Minibinder swaps against a catfish C-type lectin domain-containing protein

The target was a C-type lectin domain-containing protein from catfish (Siluroidei), and the sequence used may cover only part of the full protein.

Target sequence: MKAVHVVLLLVALTKESTLDLVRKNFFVSLDMTWSDAQEYCRMHYEDLSTINTAWDLLKFGRDVRDYLYVEGWVGLSKGSRDPVYTVWSDGSILGLPVWKFGYPSNLMSLHCVSVYNMELIDHNCKKLMPFFCYLWVPPMVLVEMMLTWEEALQYCRTSYTDLISVTTDEDLKSSKSTSMSSKTSRVWTGLRFMDDSWFWVNQDPLGNLTSLPLCPVNPYRCGALKAGQDVWENRDCNEKMNFLCIY

Starting 68-residue minibinder: NDEDDELVAEFLEAVEFALEYNISTRYARAILEVFQSETDNPEAQQALEDLFDDYLEQVRRQERRRRR

Backbone model:
């Protein structure tokens, strides 16, 4: 309930910029049957997690990276007499199932699906285990707090995913749009200089950032975006400004 | 082109993530298959395959070290 309420409030506040929503996945450390887990997710989130496309695989892995070796329910099931899986709990038509080798077992008693190490496994639906839920969220969020780069990094990693990276034209468009409401003329990003190179702290590929110096002097080794623009700057890492997180 | 470069960059990041967290190779293989179908540029297709081959070699090295 709290997470869903917060997301709905954020969408209402940024509705012109939130048309490109993405799934954000959450681990829930309660042991439940598949049906009870589904009911829990539908009450407190959107639904059990859906891992249907290559982009879902990428996002899920990153969202739950601390829980890759914890087996938990996802939003896939079928009738015990049905020969195949066809639809996720949220109604998505089955696309790209990544089964563990030798699965699904095709046993009638095993017709609900969990994930472990990014691979799907079928189980008895009454087995008690933790599970993964998702919410629809905007791909990034402006945080209107005045923080240094290190404080902003910690905040994003605690409350969201990470400081933003810009790897696609869509990332750039979203960054410009989202940063337009910033209270500061620049916003912190995940761009950092260390060990003689610039990099994104989330380890995304750097791409082609042409406006940054090749060897910035200390303490000007943190990267910021001019609010609403395509202009990258190296700034004093101790400067306090608003910042962008990956949701 | 820019779309192909972004596709290759995203795949590189996926394999680096999979190495860091010791994720099943089926994760990267599934992504490779989709990304190969999203381009008809042979140079991009070769780049994706090269990244995947490098990734598998790194996994084999990690497995050999673990078995010692």
């Amino acid at each position: 309930m709290k997470a869903v309420h917060v997301v709905l409030l954020l969408v209402a506040l940024t509705k012109e910029s939130t048309l490109d929503l993405v799934r954000k996945n959450f681990f829930v450390s309660l042991d439940m049957t598949w049906s009870d887990a589904q009911e829990y997710c539908r009450m407190h989130y959107e639904d059990l997690s859906t891992i249907n496309t290559a982009w879902d695989l990428l996002k899920f892995g990153r969202d739950v990276r601390d829980y890759l070796y914890v087996e938990g329910w996802v939003g896939l099931s079928k009738g015990s007499r049905d020969p195949v899986y066809t639809v996720w709990s949220d109604g998505s038509i089955l696309g790209l199932p990544v089964w563990k080798f030798g699965y699904p077992s095709n046993l009638m008693s095993l017709h609900c699906v969990s994930v472990y190490n990014m691979e799907l496994i079928d189980h008895n639906c009454k087995k008690l285990m933790p599970f993964f839920c998702y919410l629809w969220v905007p791909p990034m969020v402006l945080v209107e707090m005045m923080l240094t780069w290190e404080e902003a990094l910690q905040y994003c990693r605690t409350s969201y995913t990470d400081l933003i990276s810009v790897t696609t034209d869509e990332d750039l468009k979203s960054s410009k749009s989202t940063s337009m409401s910033s209270k500061t003329s620049r916003v912190w990003t995940g761009l950092r200089f260390m060990d003689d190179s610039w990099f994104w702290v989330n380890q995304d590929p750097l791409g082609n950032l042409t406006s940054l110096p090749l060897c910035p002097v200390n303490p000007y080794r943190c990267g910021a975006l001019k609010a609403g623009q395509d202009v990258w700057e190296n700034r004093d890492c101790n400067e306090k400004m608003n910042f962008l997180c990956i949701y | 082109n820019d779309e192909d470069d972004e596709l290759v960059a995203e795949f590189l990041e996926a394999v680096e993530f999979a190495l860091e967290y010791n994720i099943s190779t089926r994760y990267a293989r599934a992504i490779l298959e989709v990304f190969q179908s999203e381009t008809d540029n042979p140079e991009a297709q070769q780049a994706l395959e090269d990244l995947f081959d490098d990734y598998l070699e790194q996994v084999r090295r990690q497995e050999r070290r673990r078995r010692r």

The target site combined a helical stretch (A54, W55, L57, L58, G61, R62) with loop residues such as R65, L68, Y69, L96, F101 and M118, and the strand residue E119. To one side lay T167, T168, D171 and Q203 to P205. The binder met this surface with its first two helices and the loop between them.

All structures were modelled, and every reported effect on binding came from a calculation on the interface rather than from an experiment. In each round a script made one or more swaps in the template, meaning the best design up to that point.

1. The first round tested E49→Q in the binder's third helix, where the glutamate had no steady contact with the target. The result was a predicted gain, and Q49 entered the template. The glutamine made no steady contact either. It removed a negative charge from an acidic binder, but nothing at the interface explained the improvement.

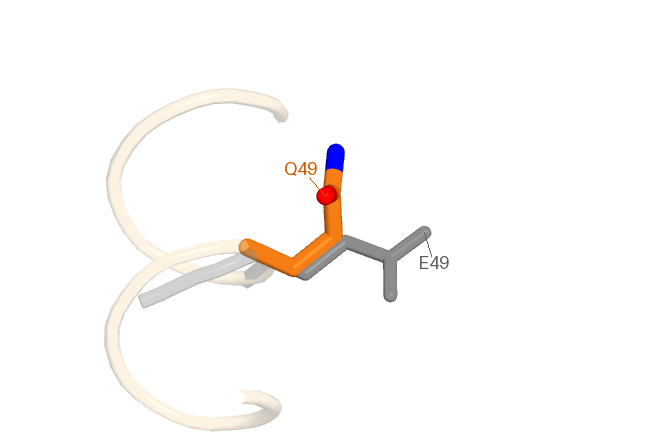
The binder's E49→Q swap, with the old side chain in gray and the new in orange; target residues, blue in these close-ups, are too distant to appear here. Each close-up shows one of several predicted models, with close polar atoms joined by dashes; the text follows the consensus of the predictions, so the two can differ.

2. This round combined A14→L + F35→A. The binder's A14, in helix 1, had only grazed target L58, while F35, in helix 2, had rested against target A54 and W55. The variant underperformed badly in silico and was dropped. It could not be placed on the target with confidence. Losing the aromatic ring may have uncovered a hydrophobic patch, or the leucine may have crowded a tight space, and neither swap was tested alone.

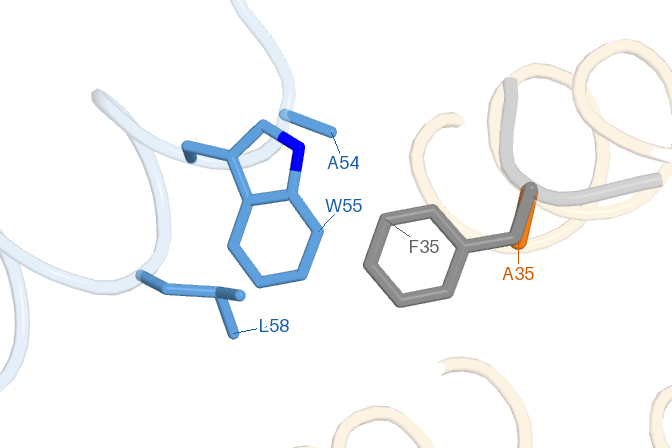
F35→A overlaid on the template's pose, with target A54, W55 and L58.

3. A30→P changed a small helix 2 residue that had sat against target L96. A large predicted loss followed, and the template kept its alanine. No reliable binding pose emerged. Proline lacks the backbone NH needed for helical hydrogen bonding, so it probably distorted a helix that presented much of the binder's hydrophobic face.

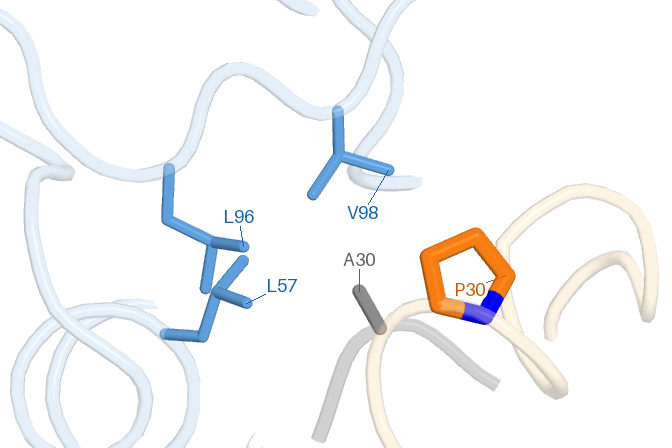
A30→P laid onto the template's pose, beside target L57, L96 and V98.

4. In the binder's loop, N22→S replaced a residue that had formed a backbone hydrogen bond with target Y69. This design came out far behind in the prediction and was set aside. Its position on the target was uncertain. A backbone bond should in principle have been open to serine too, so the contacts did not account for the loss.

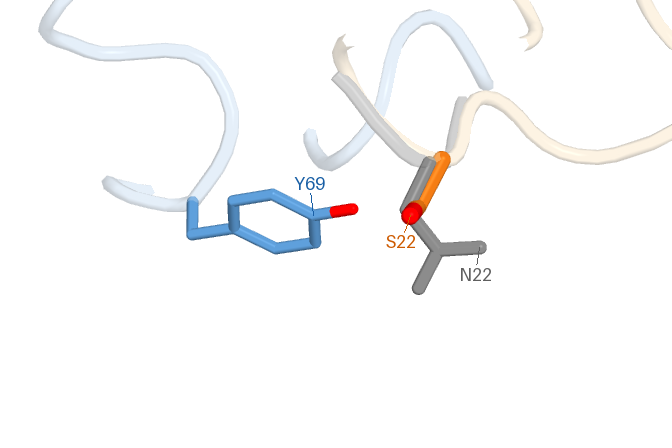
N22→S superimposed on the template's pose, next to target Y69.

5. Two helix 1 glutamates changed together in E6→R + E10→H. E6 had touched target T168 and lain close to the like-charged E170, while E10 had leaned on target W55 and formed a salt bridge with R62. The pair outperformed the template in silico, and both swaps were carried forward. R6 made a hydrogen bond to target T167 and a salt bridge with D171, and H10 stayed against W55. Elsewhere, binder A9 lost contact with target P205, and binder E13 gave up both its salt bridge with R62 and its unfavorable closeness to D204. Relief of charge repulsion near the target's acidic residues was a plausible cause, though the round could not divide the credit between the swaps.

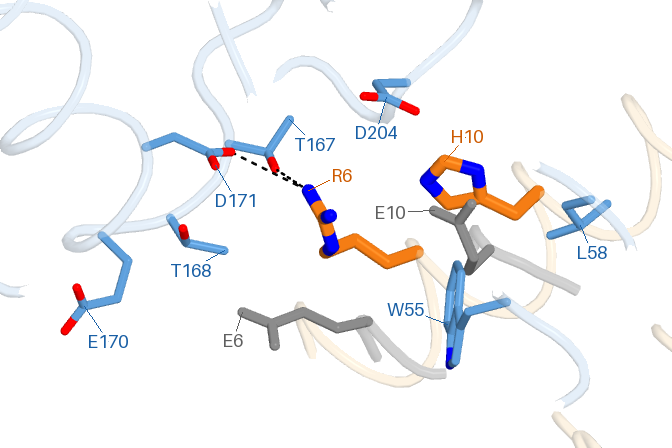
E6→R + E10→H among target W55, L58, T167, T168, E170, D171 and D204.

6. Y21→N was made at the end of the binder's helix 1. The tyrosine had lain against target R65 and L68 and formed a backbone hydrogen bond with Y69. The variant was expected to be a much weaker binder, so Y21 stayed. N21 kept the backbone bond and the L68 contact but did not reach R65. Binder F17 shifted from R65 to L68, N22 lost its bond to Y69, and I23 came off L68, although E13 regained its salt bridge with target R62. The broad tyrosine ring had probably covered R65 and steadied the neighboring residues in a way that a short amide could not.

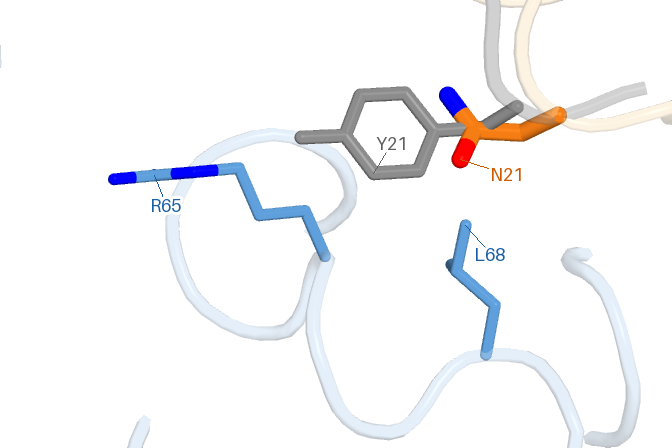
Y21→N with target R65 and L68.

7. The next swap, A9→S, fell on a helix 1 alanine that had only brushed target Q203. It scored about level with the template in the prediction and was not adopted. S9 made a hydrogen bond to the backbone of target Q203 and touched P205, while binder E13 again lay near the like-charged target D204. A hydrogen bond at the rim competes with water and may have been worth little, or the repulsion may have offset it.

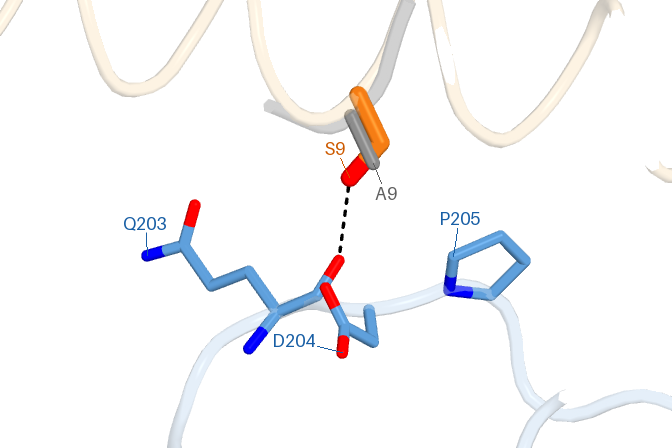
A9→S beside target Q203, D204 and P205.

8. I23→Q altered the binder loop residue that had nestled against target L68 and M118. The outcome was a large predicted loss, and the isoleucine was retained. The modelling gave no trustworthy pose. Both target side chains are nonpolar, so a glutamine amide between them would probably have shed water without finding a hydrogen-bonding partner.

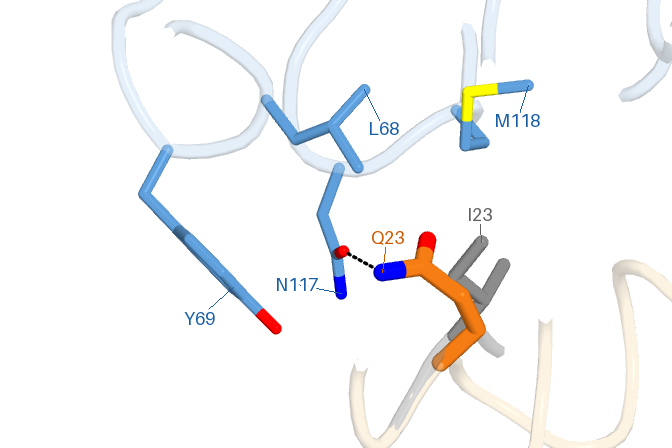
I23→Q with target L68, Y69, N117 and M118.

9. In helix 2, Y27→G removed a side chain that had pressed against target L57 and M118. The variant scored far below the template in silico and went no further. It had no dependable placement on the target. Glycine probably left a gap in the middle of the hydrophobic interface, and its flexibility may also have loosened the helix.

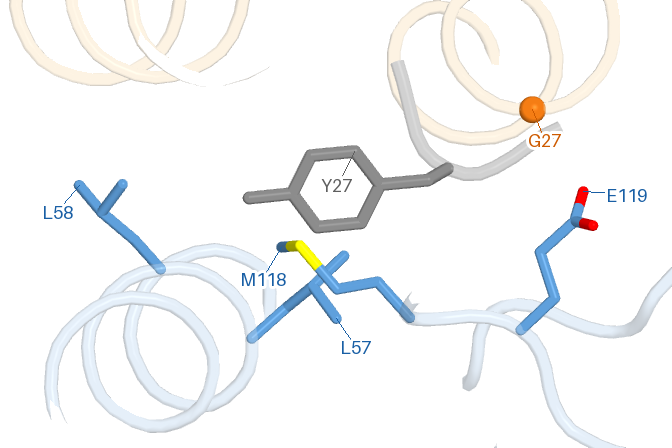
Y27→G near target L57, L58, M118 and E119.

10. I31→V took one carbon from a helix 2 residue that had contacted target A54, L57 and L58. Predicted binding was essentially unchanged, and the template kept I31. The valine still met L57 and L58 but no longer A54, while binder F35 picked up a contact with L58. A slightly smaller branched hydrophobe seemed adequate, perhaps because the neighboring ring made up the difference.

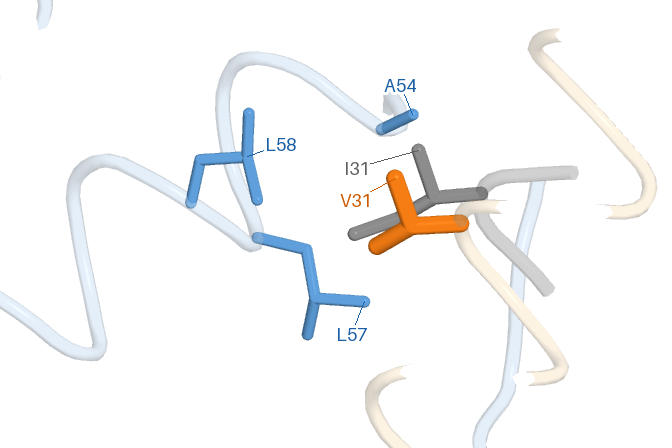
I31→V against target A54, L57 and L58.

11. This round tried N22→R at the binder loop position whose backbone had bonded to target Y69. The design came out even with the template in the prediction, and N22 remained. R22 made the same backbone hydrogen bond and added no other contact. Asparagine was therefore not required, but the contacts left open why arginine was tolerated when serine was not.

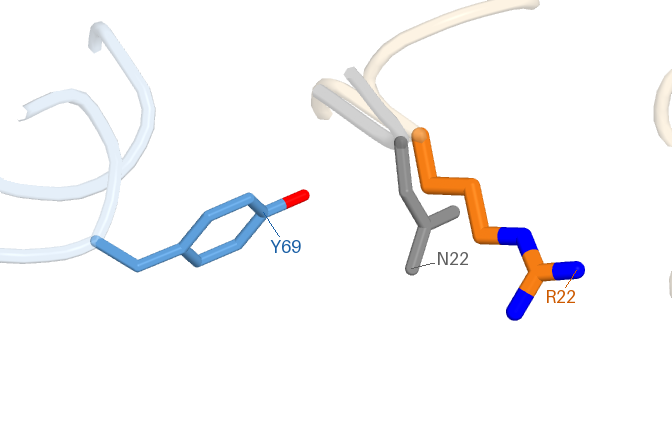
N22→R next to target Y69.

12. H10→A + I23→V shortened two binder side chains. H10 had rested on target W55, and I23 on target L68 and M118. No clear predicted gain or loss resulted, and neither swap was kept. A10 still touched W55, and V23 held M118 but lost L68, which binder F17 took up as it left R65. Unless the two effects cancelled, the histidine ring was dispensable. Valine, unlike glutamine, preserved the nonpolar character of position 23, which probably explained its acceptance.

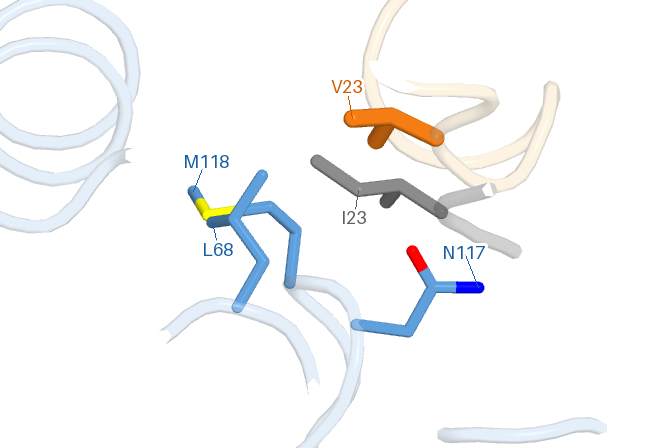
I23→V with target L68, N117 and M118.

13. Y27→L put an aliphatic side chain in place of the binder ring that had met target L57 and M118. It underperformed by a wide margin in silico, leaving the template as it was. The complex could not be modelled with confidence. Hydrophobicity alone appeared insufficient here, and leucine may have lacked the reach and flat shape of tyrosine.

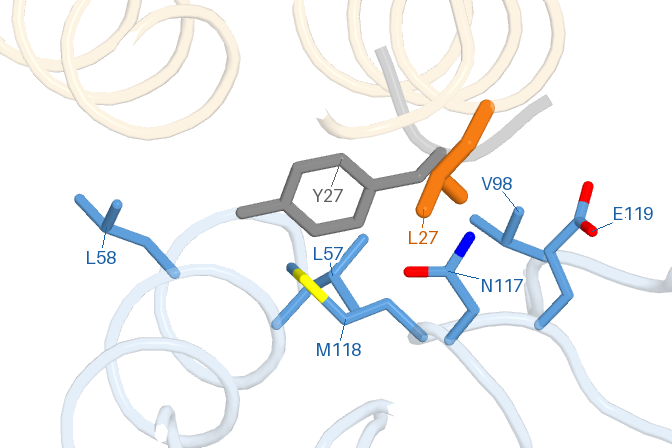
Y27→L surrounded by target L57, L58, V98, N117, M118 and E119.

14. S24→R replaced a binder loop serine that had sat against target E119 and hydrogen-bonded to it. The prediction put this variant far behind, and it was discarded. No convincing pose was found. Although arginine is opposite in charge to E119, binder R26 already formed a salt bridge with that residue. The long side chain may not have fitted where the small hydroxyl had bonded at close range.

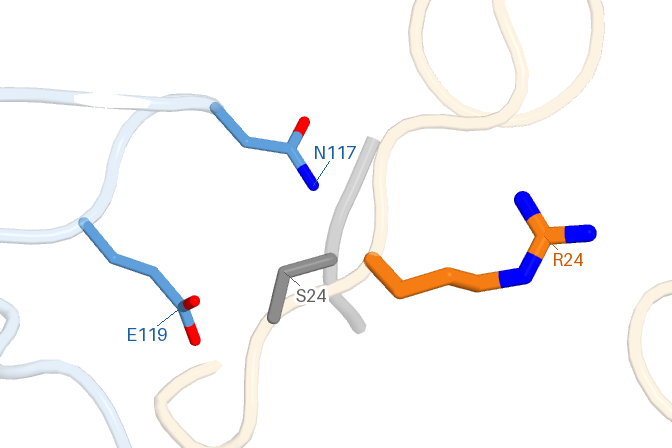
S24→R overlaid on the template's pose, with target N117 and E119.

15. R6→Y exchanged the helix 1 arginine that had hydrogen-bonded to target T167 and paired with D171. The variant was expected to bind about as well as the template, which kept R6. Y6 lost both polar contacts and lay against target W55 instead, while binder E13 recovered its salt bridge with R62. These contacts may have compensated. The result also suggested that the gain in round 5 owed more to removing acidic side chains than to the particular salt bridge with D171.

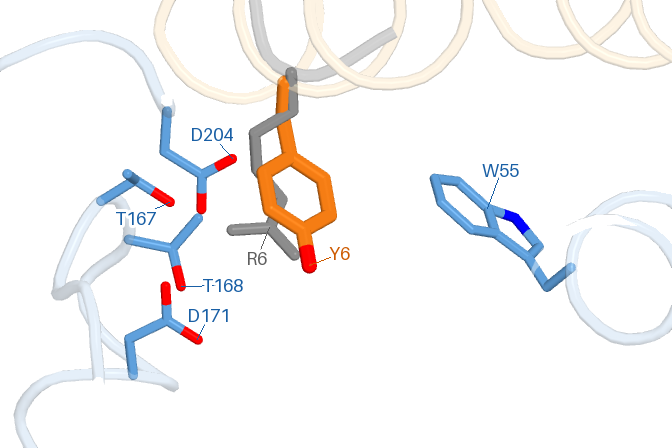
R6→Y with target W55, T167, T168, D171 and D204.

16. This round paired I23→V + Y27→W. The binder's isoleucine had touched target L68 and M118, and its tyrosine L57 and M118. A large predicted loss ruled out the combination. V23 kept only M118, and W27 reached target L58 as well as L57 and M118. Binder F17 gained a contact with L68, but V34 came away from target L96. Because I23→V had been tolerated in round 12, tryptophan was the likelier cause, its bulk perhaps shifting helix 2, although it was never tested alone.

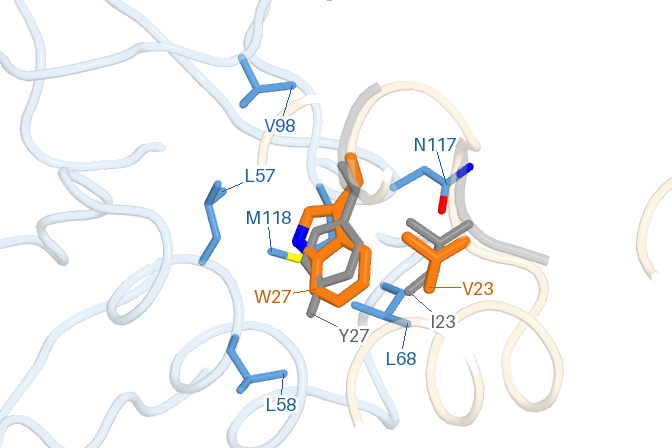
I23→V + Y27→W among target L57, L58, L68, V98, N117 and M118.

17. In Y21→N + I31→V, the binder's tyrosine had contacted target R65, L68 and, through a backbone bond, Y69, while the isoleucine had contacted target A54, L57 and L58. The design scored far below the template in the prediction and was not kept. N21 retained L68 and the Y69 bond, and V31 touched only L58. Binder N22 moved its backbone bond from target Y69 to N117, and I23 lost L68, while F17 gained L68 and E13 paired with R62. Y21→N probably drove the loss, since it had caused a large one by itself and I31→V alone had been neutral.

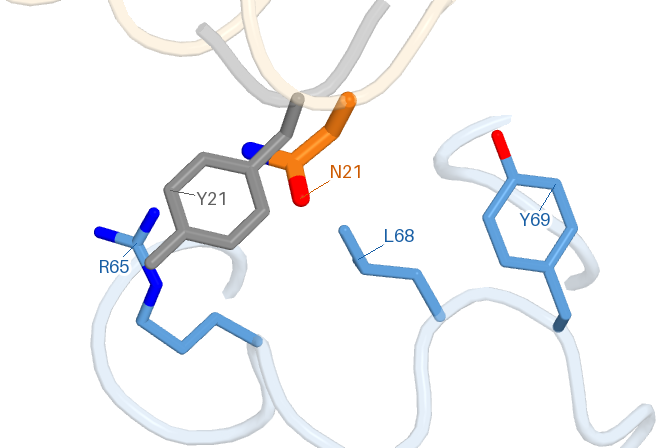
Y21→N beside target R65, L68 and Y69.

The best design overall was the template from round 5, carrying E6→R + E10→H + E49→Q. It came out far ahead of the starting design in the prediction, and its interface was modelled with confidence.

Final sequence: NDEDDRLVAHFLEAVEFALEYNISTRYARAILEVFQSETDNPEAQQALQDLFDDYLEQVRRQERRRRR

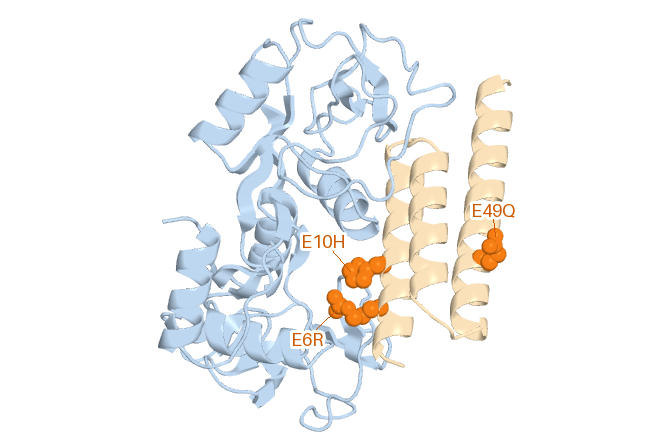
The final complex, with the target in pale blue, the binder in pale orange and the side chains that differ from the start as orange spheres.

The predictions favored a binder with a closely fitted hydrophobic face built around its loop and helix 2. Tyrosine suited position 27, against target L57 and M118, where smaller residues and a design containing tryptophan all brought large predicted losses. Tyrosine was also preferred over asparagine at 21, covering target R65 and L68. Positions 23 and 31 called for branched nonpolar side chains, with isoleucine or valine accepted. Binder F17, A30, V34 and F35 completed this face, though the individual contributions of F17, V34 and F35 were not isolated.

Among the polar contacts, the models favored a small serine at binder position 24, bonded to target E119 alongside the R26 salt bridge, and asparagine or arginine at 22, whose backbone met target Y69. The start of helix 1, near the target's acidic E170 and D171, was more permissive. Designs without the glutamates at 6 and 10 were predicted to do better, with arginine or tyrosine at 6 and histidine or alanine at 10. Away from the interface, glutamine was favored over glutamate at 49. The changes to avoid, on these predictions, were proline or glycine in the contacting part of helix 2, a polar residue at 23, serine at 22, a bulky residue at 24, and enlarging A14 while removing the ring of F35.